# Fitting a nanobody to an RlpA-like barrel

A tryptophan sits on a loop at this binding site, offering a broad ring to pack against and a ring nitrogen that can donate a hydrogen bond. It belongs to our target, an RlpA-like double-psi beta-barrel domain-containing protein from an unclassified Streptomyces.

Target sequence: MHHGKATFYTDAGTGACGKPLDAATQRIVAVAQKWWTTANPNRDPLCHTKVRVTYRGRSITVPVRDKCWGCAPNAIDLGAPAFAKLGNPAQGVLKGVKWKFVR

Starting nanobody: QVQLQESGGGLVQPGGSLRLSCTASESISSLGNVGWYRQISGKERELVARIYIALSILDYSDSVKGRFTITRDNTKNTVYLQMNSLKRGDTAVYYCNARFRVDGSYYFIWGQGTQVTVSS

Predicted starting complex, target first:
Amino acid sequence: MHHGKATFYTDAGTGACGKPLDAATQRIVAVAQKWWTTANPNRDPLCHTKVRVTYRGRSITVPVRDKCWGCAPNAIDLGAPAFAKLGNPAQGVLKGVKWKFVR
Amino acid sequence: QVQLQESGGGLVQPGGSLRLSCTASESISSLGNVGWYRQISGKERELVARIYIALSILDYSDSVKGRFTITRDNTKNTVYLQMNSLKRGDTAVYYCNARFRVDGSYYFIWGQGTQVTVSS
């Protein structure tokens, strides 16, 4: 169980798992580079992994699809629709989220 | 590697206005979140304003809401911060920040900063 912040992003392009993504329309998550174990992230076990995020009693589970080089280890960056399930987008940052990797 | 270049800082009297510009060296269309942060002397860097380009969502800190406006010019790869009704407490180094996608991942990019000084 990790404790950190959740933000959201809206980027589109080729994700860490080698497929197109669109963070503005998809329930996905980017996790810090620390968690990735391969130089070519397309083949990383994280690409078959999800994250369960809990904020103030609300929970979602979203697939890991992206890699963030500048994120703190316990920070997560959610696709906008995923963030919206946990809090108001106008907040921009959810402090005190709990999260863990799940199958 | 993409760079962010800030401009438009300077000296201004209280009540005055400045417009800051943040220009990307490459296409800004792949940047999802572009934001302005500031560092007031002796304090940690804080969010001022942020634009979520794909969704046209704007986020402002309470201290600048109603006085600052963030906008974008897609054709110039530039994000602007219009600062009106400036106060001495707005004196800070202002930084532009964005996400830049390369090779299936992204980095946070910071500009060099531009000084805004509000003084009579």
């Amino acid at each position: 169980m990790h404790h950190g912040k959740a933000t959201f992003y809206t980027d589109a392009g080729t994700g860490a798992c080698g497929k197109p993504l669109d963070a503005a329309t998809q329930r996905i998550v980017a996790v810090a580079q620390k968690w990735w174990t391969t130089a070519n992230p397309n083949r990383d076990p994280l690409c078959h992994t999800k994250v369960r995020v809990t904020y103030r009693g609300r929970s979602i589970t979203v697939p890991v699809r992206d890699k963030c080089w500048g994120c703190a280890p316990n920070a997560i960056d959610l696709g906008a629709p995923a963030f919206a399930k946990l809090g108001n987008p106008a907040q921009g940052v959810l402090k005190g989220v709990k999260w863990k990797f799940v199958r | 590697q993409v760079q962010l270049q800030e401009s438009g800082g300077g000296l201004v009297q209280p009540g005055g206005s400045l417009r800051l510009s943040c220009t990307a060296s490459e296409s800004i269309s792949s940047l999802g979140n572009v934001g302005w942060y500031r560092q007031i002397s002796g304090k940690e860097r804080e969010l001022v304003a942020r634009i979520y380009i794909a969704l046209s969502i704007l986020d402002y800190s309470d201290s600048v809401k109603g006085r600052f406006t963030i906008t974008r010019d897609n054709t110039k790869n530039t994000v602007y911060l219009q600062m009106n009704s400036l106060k001495r407490g707005d004196t800070a180094v202002y930084y532009c920040n964005a996400r830049f996608r390369v090779d299936g991942s992204y980095y946070f990019i910071w500009g060099q900063g531009t000084q805004v000084t509000v003084s009579s």

All structures and outcomes here are computed, and none comes from an experiment. Residues are numbered sequentially along each chain, without an antibody numbering scheme.

At the start, the binder's CDR3 loop meets that tryptophan, Trp69, along with the target's acidic Asp11, Asp66 and Asp77. CDR2 rests against the target's Phe8 and Thr10. Each candidate is built from and compared with the best design so far, called the reference.

## G32K

Putting lysine in place of the binder's Gly32 gives a candidate that ranks lower. The backbone of this CDR1 glycine hydrogen-bonds to the target's Thr10, whereas the lysine version cannot be placed reliably. So close an approach may leave little room for a long side chain, and glycine stays.

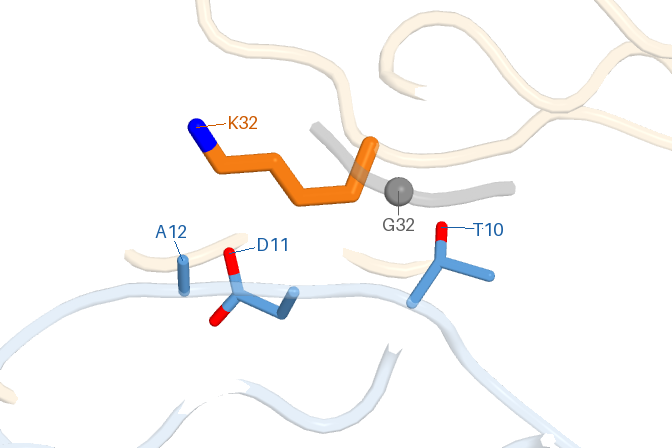
G32K is shown with the old residue in gray, the new one in orange, and the target's Thr10, Asp11 and Ala12 in blue. Each close-up shows one of several predicted models, with close polar atoms joined by dashes; some don't hold up in repeat predictions, and the text doesn't count them.

## D59M

The CDR2 substitution D59M ranks higher and becomes the reference. Aspartate only grazes the target's Ala90, Gln91 and Gly92, while methionine settles against Gln91, suggesting that a longer, uncharged side chain suits this patch. The binder's Tyr52 also gains a hydrogen bond to the backbone of target Phe8, although CDR3 loses its packing against target Gly13 and Cys71.

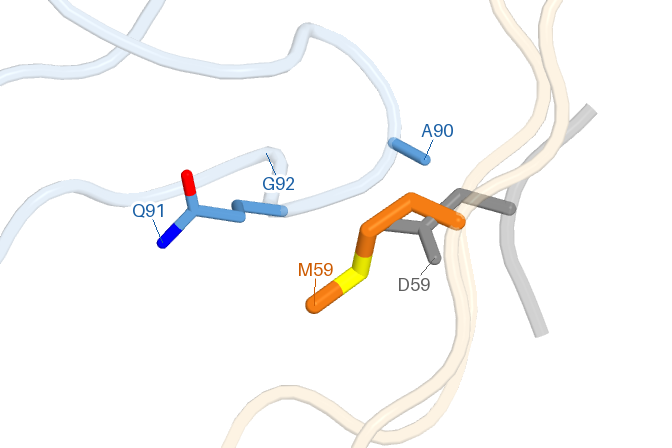
D59M appears beside the target's Ala90, Gln91 and Gly92.

## I57F

With I57F in CDR2, the candidate is far inferior by the score. Either side chain rests on the target's Phe8, so the local contact does not explain the drop. Elsewhere, polar contacts appear with target Lys5 and Thr7, while the binder's Ser105 lets go of target Lys67 and Trp69. The larger ring may shift how the whole nanobody sits. Isoleucine is kept.

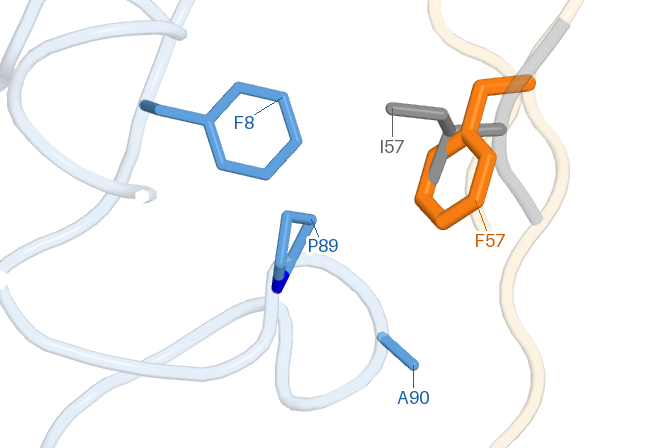
I57F is drawn with the target's Phe8, Pro89 and Ala90.

## Y106W

Y106W ranks far lower. In the reference, this CDR3 tyrosine nestles among the target's Tyr9, Ala30, Asp66, Cys68 and Asp77 and hydrogen-bonds to Asp77, while its backbone pairs with those of Lys67 and Trp69. Tryptophan yields no dependable model of the complex, probably because it has a different shape and lacks the hydroxyl. Tyrosine remains.

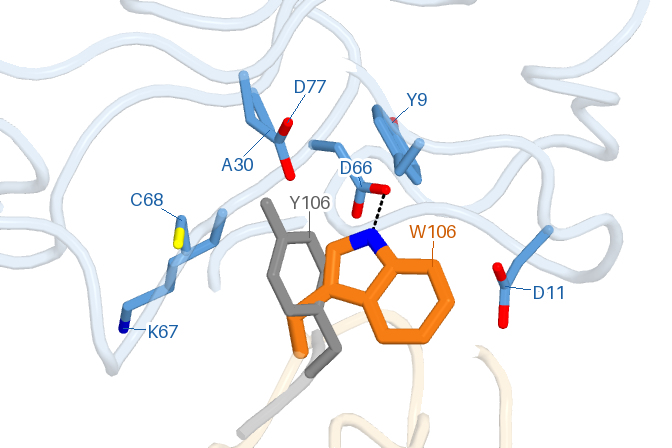
Y106W is shown among target residues including Tyr9, Asp66, Cys68 and Asp77.

## Y107N

Changing the binder's Tyr107 to asparagine is inferior by the score. The CDR3 tyrosine both lies against the target's Trp69 and hydrogen-bonds to it. Asparagine still touches Trp69 but bonds to the backbone of Gly70 instead, and the binder's Phe108 regains target Cys71. These gains apparently do not make up for losing the tyrosine, so the reference stands.

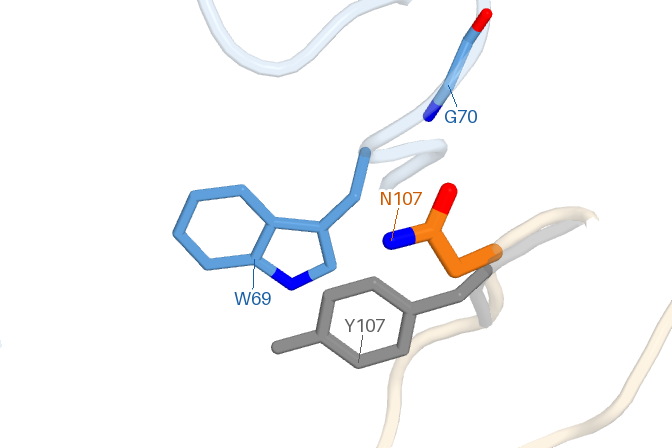
Y107N sits next to the target's Trp69 and Gly70.

## R101N

The R101N candidate ranks far lower and is set aside. From CDR3, Arg101 forms salt bridges with the target's Asp11 and Asp66 and a hydrogen bond to the backbone of Thr14. With asparagine, the binder's position becomes uncertain. A short, neutral amide likely has neither the reach nor the charge for this acidic patch.

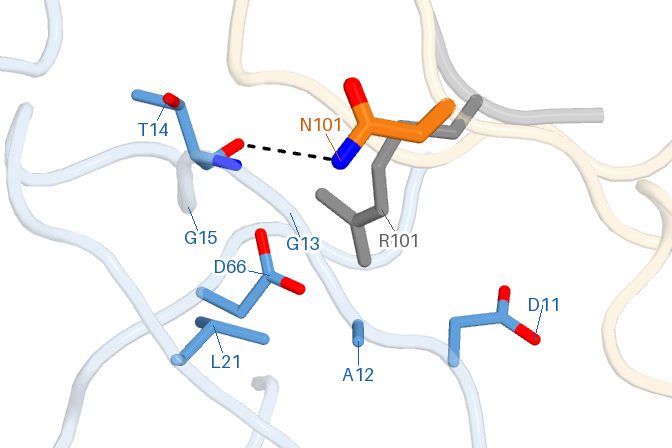
R101N is pictured with target residues including Asp11, Thr14 and Asp66.

## L58G

L58G, in CDR2, ranks lower, so leucine stays. Neither residue holds a steady contact with the target, and the renewed packing of binder Phe108 on target Cys71 does not explain the result. One possibility is that glycine makes this stretch of backbone too flexible.

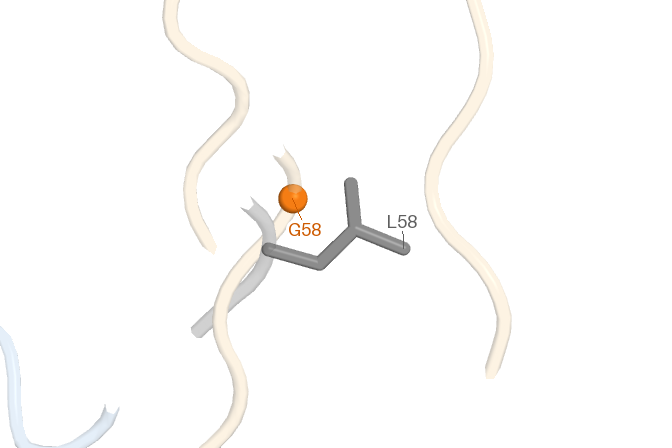
L58G is shown with no target residue near enough to draw.

## S105D

By the score, S105D is far inferior. The CDR3 serine lies against the target's Lys67 and hydrogen-bonds to Trp69, but the aspartate candidate finds no convincing placement. Although an acid might seem a good partner for Lys67, the target's Asp66 is also close and may repel it. The substitution is dropped.

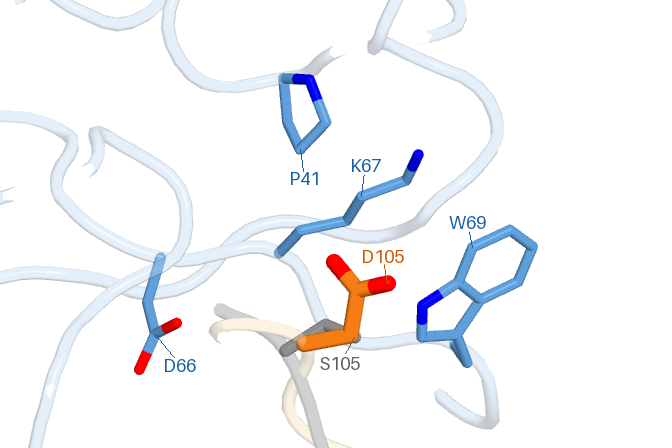
S105D appears with the target's Pro41, Asp66, Lys67 and Trp69.

## R50Y

Swapping CDR2's Arg50 for tyrosine ranks lower. Neither side chain steadily touches the target, yet the binder's Tyr52 loses its hydrogen bond to target Phe8, and its Ser105 parts from target Lys67 and Trp69. Binder Phe108 does recover target Cys71. Arg50 may support the interface indirectly, and it is retained.

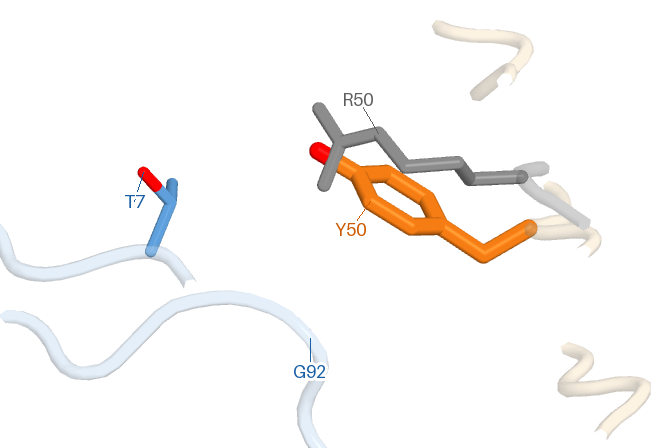
R50Y is drawn with the target's Thr7 and Gly92.

## Y106L

Leucine at binder position 106 ranks far lower than tyrosine. The snug arrangement around the target's Tyr9, Cys68 and Asp77 gives way to an uncertain complex. Since a smaller aliphatic residue and a larger aromatic one both fare badly, hydrophobicity alone seems insufficient here. The reference is unchanged.

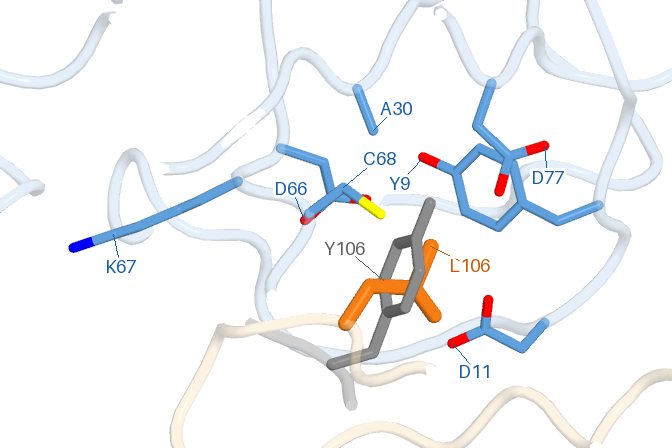
Y106L is shown among target residues including Tyr9, Ala30, Cys68 and Asp77.

## S105T and Y106G

Together, S105T and Y106G are far inferior by the score, and neither is kept. The original CDR3 pair engages the target from Asp66 to Trp69, while the new pair gives no trustworthy arrangement. Removing the tyrosine side chain is a plausible cause, but threonine is never tested alone, so the effects cannot be separated.

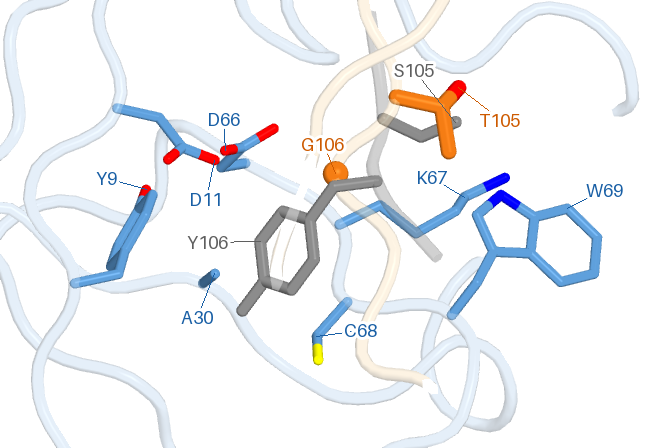
S105T and Y106G appear with target residues including Tyr9, Asp66, Lys67 and Trp69.

## L55N

L55N ranks far lower. The CDR2 leucine leans on the target's Thr10 and Ala24, both of which offer methyl groups, and with asparagine the binder has no reliable position. The side chains are similar in size, which points to polarity as the likely problem. Leucine stays.

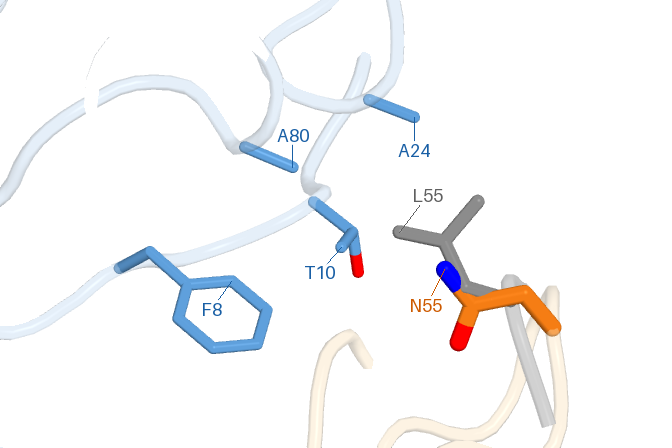
L55N is laid onto the earlier design's pose, beside the target's Phe8, Thr10, Ala24 and Ala80.

## S105W

The S105W candidate is superior by the score and becomes the reference, carrying D59M with it. Tryptophan keeps serine's contact with the target's Lys67 and trades the hydrogen bond to Trp69 for packing. A broad ring plausibly covers the lysine's hydrocarbon stem and the target's own ring better than serine can. Nearby, binder Asp103 now touches target Thr14, and binder Phe108 returns to target Cys71.

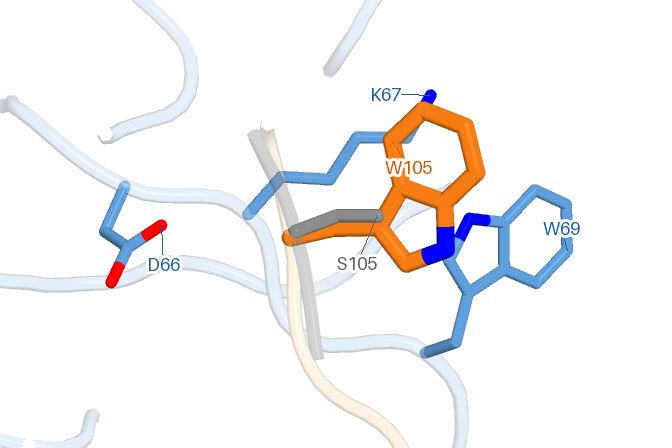
S105W is pictured with the target's Asp66, Lys67 and Trp69.

## V102Y

With V102Y in CDR3, the candidate ranks far lower. Valine only brushes the target's Thr14, and tyrosine makes no lasting contact, so the contacts do not account for so large a drop. Valine, which is kept, may help shape the loop.

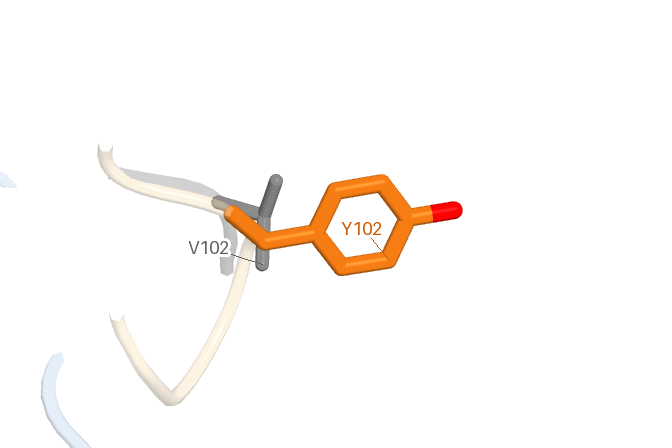
V102Y is shown with no target residue within drawing distance.

## Y107R

Y107R is inferior by the score and is not adopted. In the current reference, the binder's Tyr107 simply lies against the target's Trp69, and arginine does the same. An aromatic ring may be the better partner, though the contacts reveal no clear cause.

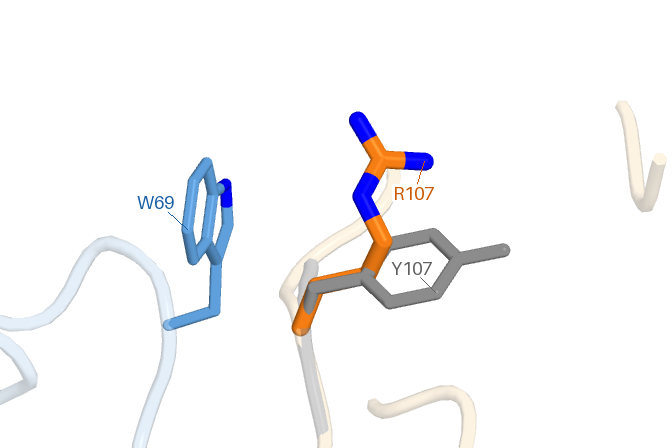
Y107R sits beside the target's Trp69.

## Y52W and Y107R

Combining Y52W with Y107R ranks higher, and both are carried forward. In CDR2, Trp52 preserves tyrosine's packing against the target's Phe8 and Thr10 and its hydrogen bond to the Phe8 backbone. Arg107 has no steady contact, giving up Tyr107's hold on target Trp69.

Other contacts shift too. The binder's Gly32 hydrogen-bonds to target Thr10, its Ile57 reaches target Pro89, and its Arg99 adds a salt bridge to target Asp11. Binder residues Asp103, Gly104 and Trp105 lose their contacts with target Thr14, Ala16 and Lys67, respectively. Because Y107R alone ranks lower, Y52W appears to drive the gain, perhaps by offering a larger ring that still donates a hydrogen bond. Its effect without Arg107 is untested.

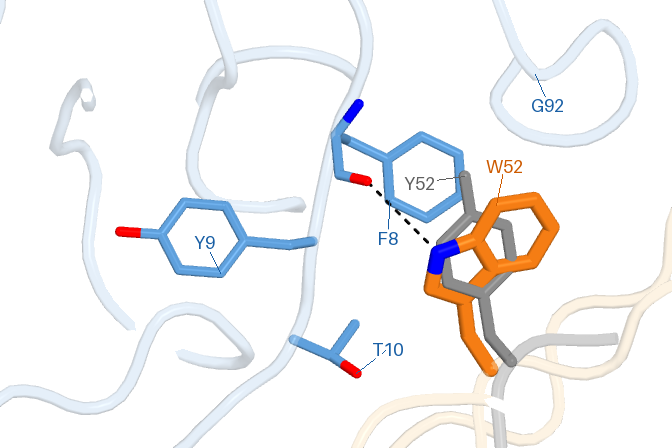
Y52W is drawn with the target's Phe8, Tyr9, Thr10 and Gly92.

## The final design

The best design carries Y52W, D59M, S105W and Y107R. It ranks far higher than the starting nanobody, and its interface is predicted with confidence.

Final sequence: QVQLQESGGGLVQPGGSLRLSCTASESISSLGNVGWYRQISGKERELVARIWIALSILMYSDSVKGRFTITRDNTKNTVYLQMNSLKRGDTAVYYCNARFRVDGWYRFIWGQGTQVTVSS

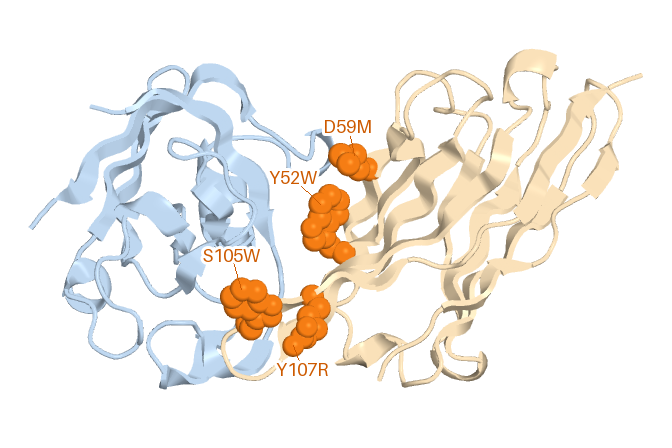
The whole final complex shows the target in pale blue and the binder in pale orange, with side chains that differ from the start as orange spheres.

## What this target wants from a binder

The predictions favor long, positive side chains facing the target's acids. The binder's Arg101 pairs with target Asp11 and Asp66, and its Arg99, which is never varied, pairs with target Asp11 and Asp77.

Around the target's Trp69, they favor tryptophan at binder position 105 and tyrosine at 106. Tyr106 needs a caveat: in the final model it rests on target Trp69 and hydrogen-bonds to the backbone of Trp69 and Gly70, so its replacements were all judged in an earlier, different arrangement.

Against the target's Phe8 and Thr10, the preferred binder surface combines a large hydrogen-bonding ring at 52, aliphatic Leu55 and Ile57, and a compact Gly32. Methionine is favored over aspartate at 59, although it is not among the final model's steady contacts.

The predictions argue against lysine at binder position 32, a polar amide at 55, phenylalanine at 57, a short neutral residue at 101, an acid at 105, and replacing Tyr106. They also favor keeping the binder's Arg50, Leu58 and Val102, which seem to matter despite making little or no contact with the target.